A lysine lay in a loop of the growth inhibitor PemK from Hyphomicrobiales, between a glycine and a proline. Such a residue can offer a partner a positive charge, a long aliphatic stem or its own backbone. PemK was the target for a nanobody whose variants were each compared with the best design so far. All structures were computed, as was every verdict on whether a substitution strengthened, weakened or maintained binding; nothing was measured.

Target sequence: MKRGDVVIVAAQGEHGKPRPALVVQNDLIDDVDTTLVCLITTSTEISAAFRLAVAPNASNGLVDHSHVMLDKTTMVLRRKCRAVVGRLSDAQMADVDLRLAFVLGLGG

Starting nanobody: QVQLVESGGGLVQPGGSLRLSCAASGFTFSDHAMNWVRQPPGKGLEWVSGIWYNGNIKTYADSVEGRFTIIRDNDKKMVYLQMTSLKTEDTAVYYCAREKGGDFSEFSPGDGVEGQGTQVTVSS

In silico complex, binder last:
Amino acid sequence: MKRGDVVIVAAQGEHGKPRPALVVQNDLIDDVDTTLVCLITTSTEISAAFRLAVAPNASNGLVDHSHVMLDKTTMVLRRKCRAVVGRLSDAQMADVDLRLAFVLGLGG
Amino acid sequence: QVQLVESGGGLVQPGGSLRLSCAASGFTFSDHAMNWVRQPPGKGLEWVSGIWYNGNIKTYADSVEGRFTIIRDNDKKMVYLQMTSLKTEDTAVYYCAREKGGDFSEFSPGDGVEGQGTQVTVSS
């Protein structure tokens, strides 16, 4: 499991339904039992600079038009990541980087 | 008209097995992920298992993993829940539920429930 992977995670304990998420944790942080993910939704709410639209394809493993919620970065246990279904492209991850920096107030 | 009809419930002893069926009609079944949810006596709905539109990804609640298997047959428009090593805490009404799309998304456990459910009772 590496940064940029699209995974299925059980983020809300035993009773929560698993959902797609994007791994955003730095790969050099590999000796902890947690990782950081951004939840992915098919919701068509107001598009914002901190949500990245992703069309489904074979590479990312998504089935429906989706949005990566970069304002919903959360910590999950690595054991709760049930499957890696694909990954985003390098170009999409560069866009993720810019949007995360905006959301976190990095660079001013 | 979307219809989901659950069947195969019954009374079984602890350690027993049961196979639930869900017959779907009124929509393009092969475009939708499907879930099983259950309602224990006097409690709210809880998610049990899910399967992608093509069957490639199967997921289970921690409480049932290793004991339950979800299966779909897109030609027959059926989803099944094979239950083994049943426990008294598995007693519930079981419902199948339809996802909006082919994979999983945010939703409450009751979203996409259309049928009356099937009662499973695990008791000595």
């Amino acid at each position: 499991m590496k940064r940029g992977d699209v995974v299925i995670v059980a983020a809300q304990g035993e009773h929560g339904k698993p959902r797609p998420a994007l791994v955003v944790q730095n790969d050099l942080i590999d000796d902890v039992d947690t990782t950081l993910v951004c939840l992915i939704t098919t919701s068509t709410e107001i598009s914002a600079a901190f949500r990245l639209a992703v069309a489904p394809n074979a590479s990312n493993g998504l089935v429906d038009h989706s949005h990566v919620m970069l304002d919903k970065t959360t910590m999950v246990l690595r054991r709760k990541c049930r499957a890696v279904v694909g990954r985003l492209s390098d170009a999409q991850m560069a866009d993720v980087d810019l949007r995360l920096a905006f959301v976190l107030g990095l660079g001013g | 008209q979307v219809q989901l009809v659950e069947s195969g419930g019954g009374l079984v002893q602890p350690g027993g097995s049961l196979r639930l069926s869900c017959a779907a009609s009124g929509f393009t079944f092969s475009d939708h992920a499907m879930n099983w949810v259950r309602q224990p006596p006097g409690k709210g709905l809880e998610w049990v298992s899910g399967i992608w539109y093509n069957g490639n990804i199967k997921t289970y609640a921690d409480s049932v993993e290793g004991r339950f298997t979800i299966i779909r047959d897109n030609d027959k428009k059926m989803v099944y829940l094979q239950m083994t090593s049943l426990k008294t805490e598995d007693t519930a009404v079981y419902y199948c539920a339809r996802e909006k799309g082919g994979d999983f998304s945010e939703f409450s456990p009751g979203d996409g429930v259309e049928g009356q459910g099937t009662q499973v009772t695990v008791s000595s």

Numbering ran sequentially along each chain, without an antibody scheme. The starting nanobody could not be placed reliably on PemK.

## Variant 1: I57→L and S105→W

Combining I57→L in the binder's CDR2 with S105→W in its CDR3 lowered predicted affinity. One substitution moved an aliphatic branch point, and the other exchanged a small hydroxyl side chain for a bulky indole. Neither design had a dependable pose, so contacts could not explain the loss.

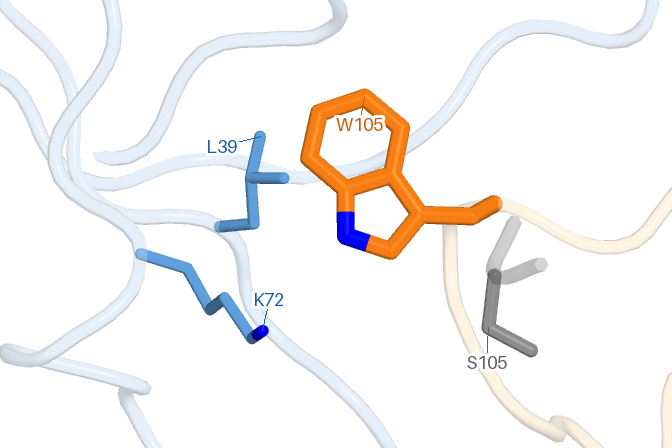
Binder S105→W near target L39 and K72, with the old binder overlaid on the new pose, the old side chain gray, the new one orange and target residues blue. In every panel, a dashed line is a polar contact in that particular model; the description keeps to bonds found in a majority of the models.

## Variant 2: G101→L and S105→M

With G101→L and S105→M in CDR3, the nanobody ranked lower than the start. Both added hydrophobic bulk, and the leucine also restricted a flexible backbone. The binding geometry remained uncertain, and neither substitution could be singled out.

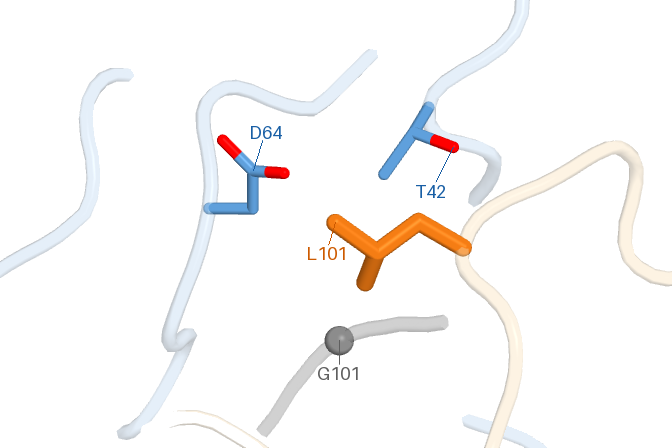
Binder G101→L near target T42 and D64, with the old binder overlaid on the new pose.

## Variant 3: E106→D

The CDR3 substitution E106→D left predicted affinity about the same. Aspartate preserved the negative charge on a side chain one methylene shorter, although neither acid could be assigned a reliable partner. The starting design was retained.

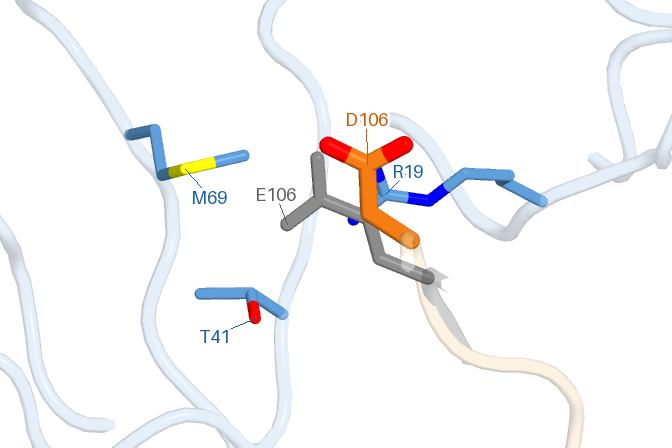
Binder E106→D with target R19, T41 and M69.

## Variant 4: I57→F and E106→W

Together, I57→F and E106→W made a poorer predicted binder. Aromatic rings replaced an aliphatic group in CDR2 and a carboxylate in CDR3. Without a trustworthy complex, the effects of added bulk and lost charge could not be distinguished.

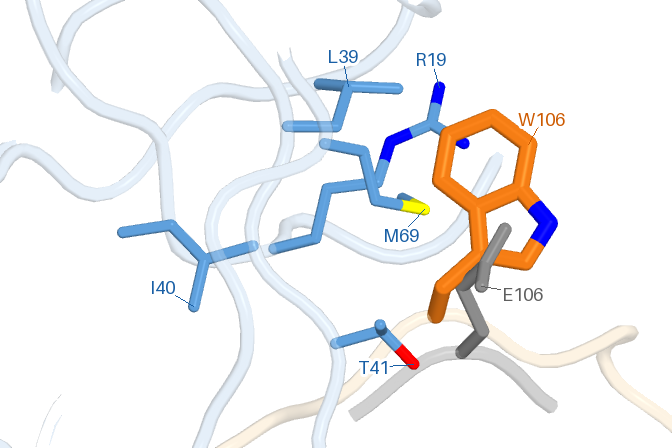
Binder E106→W with target R19, L39, I40, T41 and M69.

## Variant 5: G102→K

Predicted affinity fell with G102→K. A long cationic side chain appeared at a CDR3 position that had carried none, but the nanobody's placement stayed unresolved and offered no explanation.

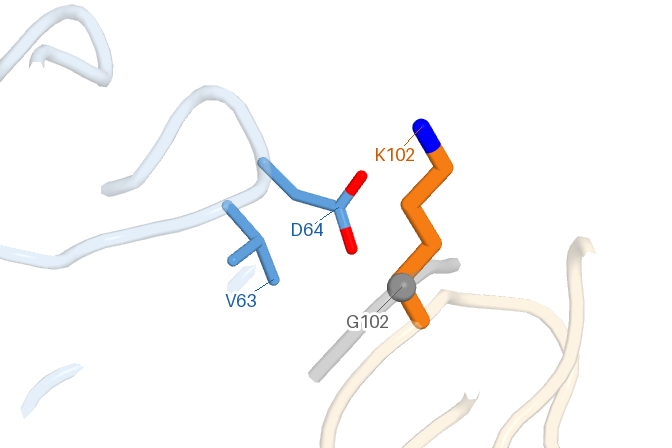
Binder G102→K beside target V63 and D64.

## Variant 6: E99→D and D103→R

The variant carrying E99→D and D103→R was predicted to bind worse than the start. It shortened an acid near the base of CDR3 and reversed a charge farther along the loop. No contacts could be trusted before or after.

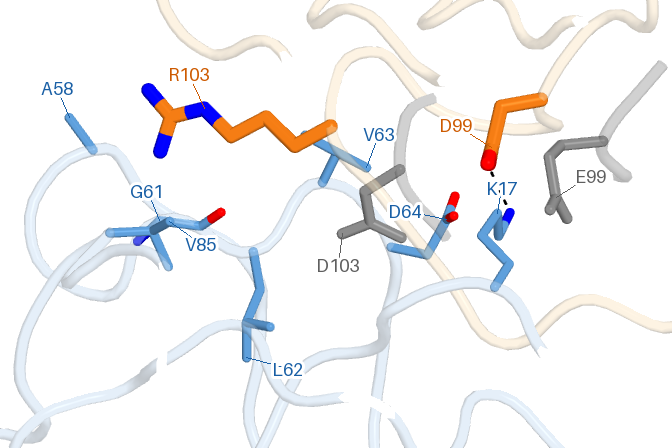
Binder E99→D and D103→R with target residues including K17, V63 and D64.

## Variant 7: E99→K

The charge reversal E99→K ranked lower. An amine in place of a carboxylate would suit quite different surroundings, but with both poses uncertain, an electrostatic cause was only a conjecture.

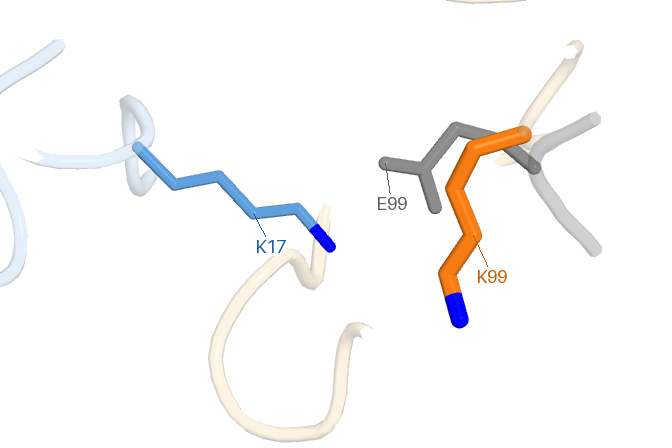
Binder E99→K beside target K17.

## Variant 8: F104→Q

After F104→Q, in the middle of CDR3, predicted affinity was lower. A polar amide replaced a hydrophobic ring. The lost nonpolar surface may have mattered, though neither model settled what it touched.

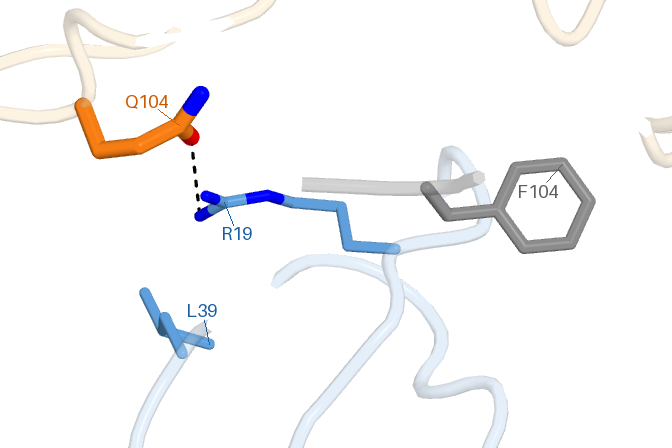
Binder F104→Q near target R19 and L39, with the old binder overlaid on the new pose.

## Variant 9: E99→N and F104→R

Pairing E99→N with F104→R gave a poorer predicted binder. CDR3 lost an acid and an aromatic ring while gaining a positive charge. Its position on PemK was still ambiguous, leaving the cause open.

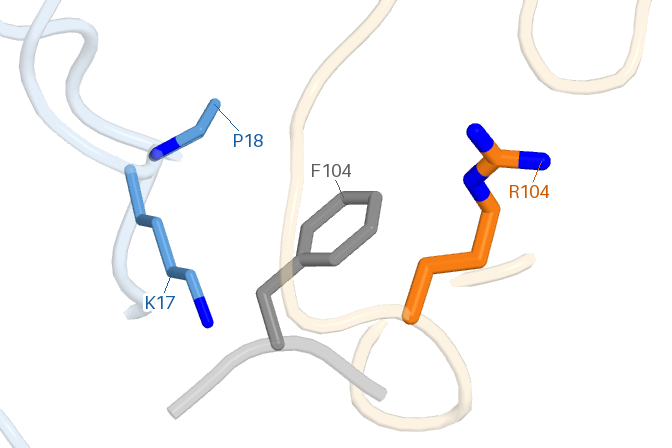
Binder F104→R beside target K17 and P18.

## Variant 10: D103→I

With D103→I alone, the nanobody was predicted to bind worse. Exchanging this CDR3 carboxylate for a branched hydrocarbon produced no credible pose to interpret. The starting sequence remained the best design so far.

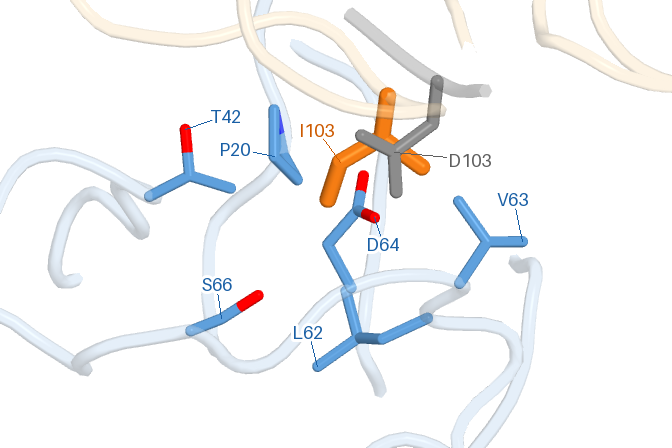
Binder D103→I with target P20, T42, L62, V63, D64 and S66.

## Variant 11: D103→G and F107→A

When D103→G and F107→A were made together, predicted affinity rose sharply. A well-defined complex emerged, in which binder G103 formed a backbone hydrogen bond to target D64 and binder A107 formed one to target K17.

Both substitutions removed bulk, and both new contacts used the main chain. Smaller residues plausibly let CDR3 lie close enough to bond in this way, with glycine also permitting unusual backbone angles. Their separate contributions were not established. Both were carried forward in the new best design so far.

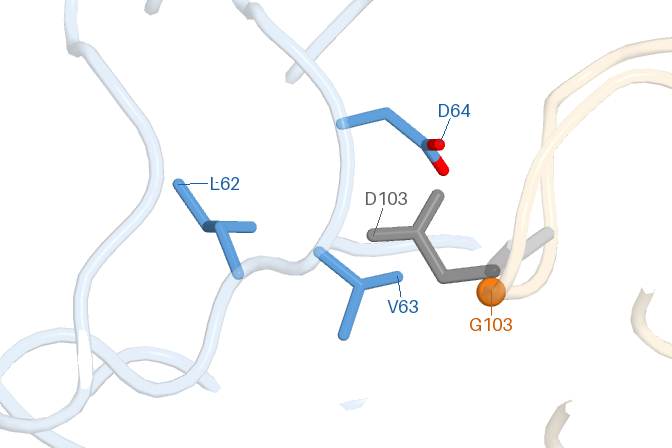
Binder D103→G beside target L62, V63 and D64.

## Variant 12: E106→Y

On this new background, E106→Y ranked far lower. The binder's glutamate had rested against target R19 and T41 and hydrogen-bonded to T41. Tyrosine kept only the contact with R19. A flexible carboxylate seemed well matched to a neighboring arginine and hydroxyl, whereas the rigid, neutral phenol apparently could not serve both.

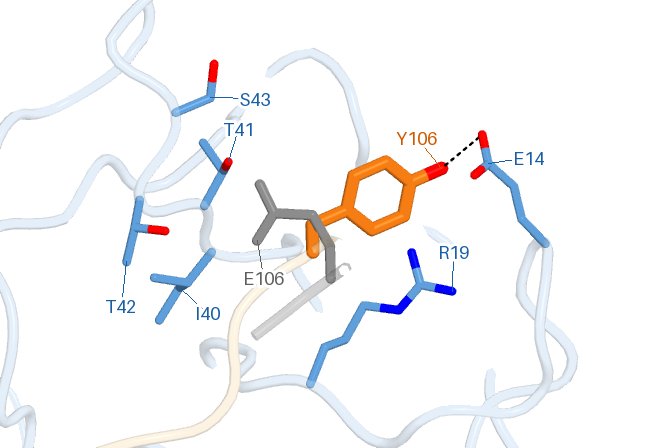
Binder E106→Y with target residues including E14, R19 and T41.

## Variant 13: S105→Q

Predicted affinity fell steeply with S105→Q. Binder S105 had made a backbone hydrogen bond to target K17; glutamine instead lay against target T42. Binder A107 also lost its backbone bond to K17, and binder E106 its packing against target T41. A new salt bridge from binder D62 to target R79 did not compensate. The longer side chain probably displaced a whole stretch of CDR3.

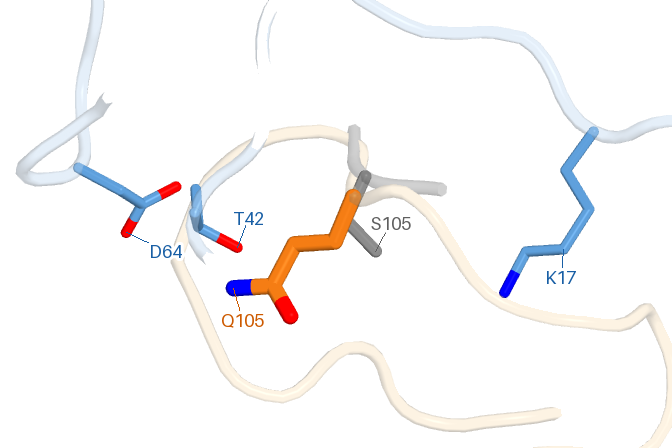
Binder S105→Q with target K17, T42 and D64.

## Variant 14: E106→D and P109→I

The combination of E106→D and P109→I was predicted to bind worse. Aspartate retained the glutamate's contacts with target R19 and T41 and added a salt bridge to R19. At binder position 109, proline's contact with target H15 gave way to isoleucine's with target K17.

Losing the proline's shape or rigidity may have outweighed the new ion pair. However, E106→D had been tested alone only in the poorly placed starting design, so the attribution remained tentative.

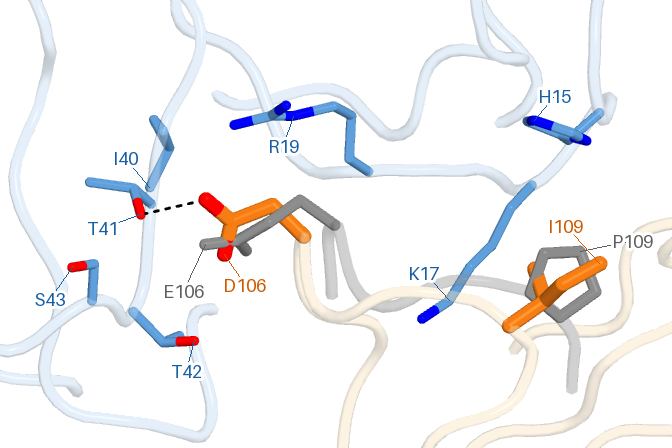
Binder E106→D and P109→I with target residues including H15, K17, R19 and T41.

## Variant 15: G102→K

Introducing G102→K raised predicted affinity. The binder's backbone hydrogen bond to target D64 survived, and lysine added packing against target V63, presumably through its aliphatic stem.

The same substitution had ranked lower in variant 5, which suggested that the side chain helped only once the loop was seated. K102 joined G103 and A107 in the best design so far.

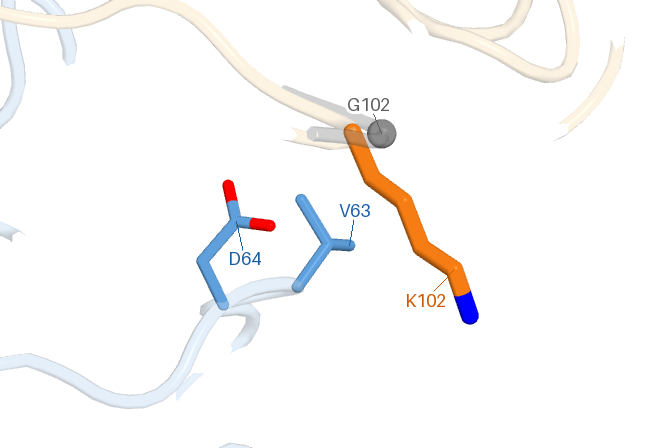
Binder G102→K with target V63 and D64.

## Variant 16: G103→L

The substitution G103→L produced a far poorer predicted binder. Glycine had supplied a backbone hydrogen bond to target D64; with leucine, the nanobody no longer had a reliable placement. Aspartate, arginine and isoleucine here had also accompanied uncertain poses, consistent with a need for glycine's small size or conformational freedom.

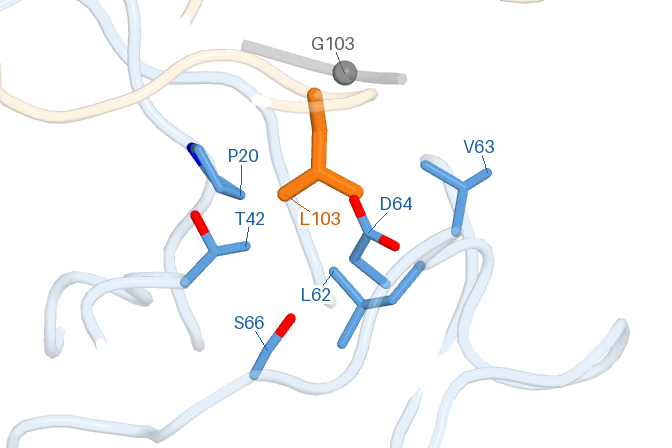
Binder G103→L with target P20, T42, L62, V63, D64 and S66.

## Variant 17: F104→N and P109→L

With F104→N and P109→L, the design ranked lower. Binder F104 had covered target I8 and P18; asparagine still touched I8 but met P18 through a hydrogen bond to its backbone. Binder residue 109 again moved from target H15 to K17. Elsewhere, binder W47 gained a main-chain hydrogen bond with the backbone of target H15, while binder T59 lost contact with target P18.

The added polar bonds apparently failed to repay the lost packing, though either substitution could have been responsible.

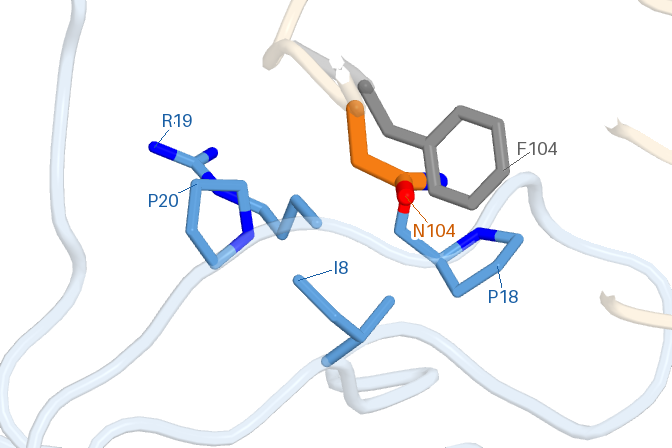
Binder F104→N with target I8, P18, R19 and P20.

## Variant 18: K102→V and A107→F

Predicted affinity was much lower after K102→V and A107→F. Binder K102 had engaged target V63 and D64, and binder A107 had bonded through its backbone to target K17, but the variant lacked a dependable pose. Restoring the original phenylalanine may have crowded the loop even with G103 present. The branched valine could also have strained it.

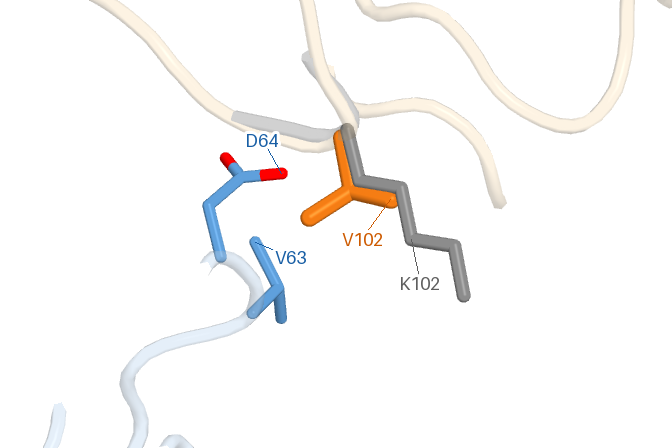
Binder K102→V near target V63 and D64, with the variant overlaid on the earlier design's pose.

## Variant 19: T59→L

At the edge of CDR2, T59→L left predicted affinity essentially unchanged. Leucine preserved threonine's contacts with target P18 and R82 and also reached target I8, while binder W47 gained a backbone-to-backbone hydrogen bond with target H15. The contacts did not explain why these additions brought no advantage, and the substitution was not kept.

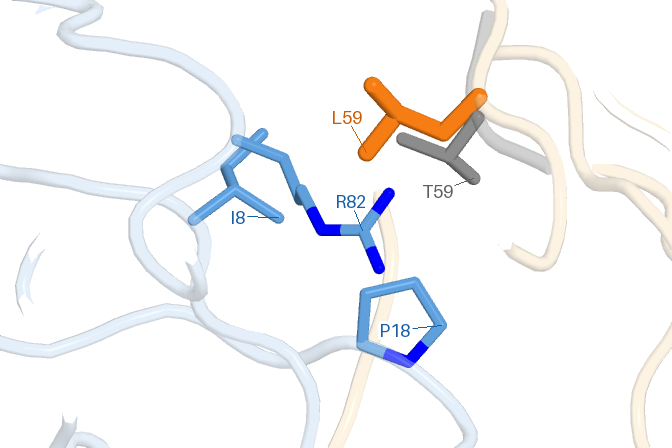
Binder T59→L with target I8, P18 and R82.

## What the predictions favored

The best design overall was variant 15, which carried G102→K, D103→G and F107→A. It ranked far higher than the start and had a confidently modelled interface.

Final nanobody: QVQLVESGGGLVQPGGSLRLSCAASGFTFSDHAMNWVRQPPGKGLEWVSGIWYNGNIKTYADSVEGRFTIIRDNDKKMVYLQMTSLKTEDTAVYYCAREKGKGFSEASPGDGVEGQGTQVTVSS

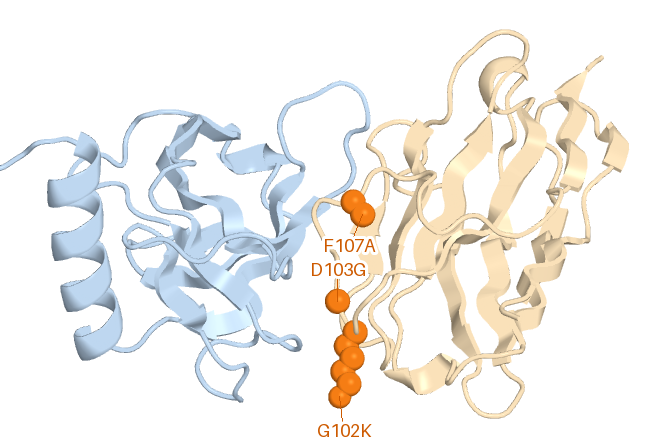
The whole final complex, with PemK pale blue, the nanobody pale orange and side chains that differ from the start as orange spheres.

The predictions favored a CDR3 that presented its backbone to PemK, with binder residues 102 and 103 bonding to target D64, and 105 and 107 to target K17. This arrangement went with small side chains: glycine at 103, serine at 105 and, on evidence from paired substitutions only, alanine at 107.

Larger binder side chains worked between them. K102 lay against target V63, aromatic F104 against target I8 and P18, acidic E106 against target R19 and T41, and P109 against target H15. Acids met the target's basic residues, with binder E99 bridging to target K17 and binder D62 to target K80 and R82. Binder W47 covered target G16 through P18, while binder W52, Y53 and I57 shared the hydrophobic patch of target V63 and V85. Binder position 59 accepted threonine or leucine.

The predictions argued against bulk at binder positions 103, 105 and probably 107, an aromatic ring at 106 and a positive charge at 99. Less firmly, they disfavored polar replacements for F104 and aliphatic ones for P109. Extra hydrogen bonds or salt bridges did not raise predicted affinity when the loop's existing fit was disturbed.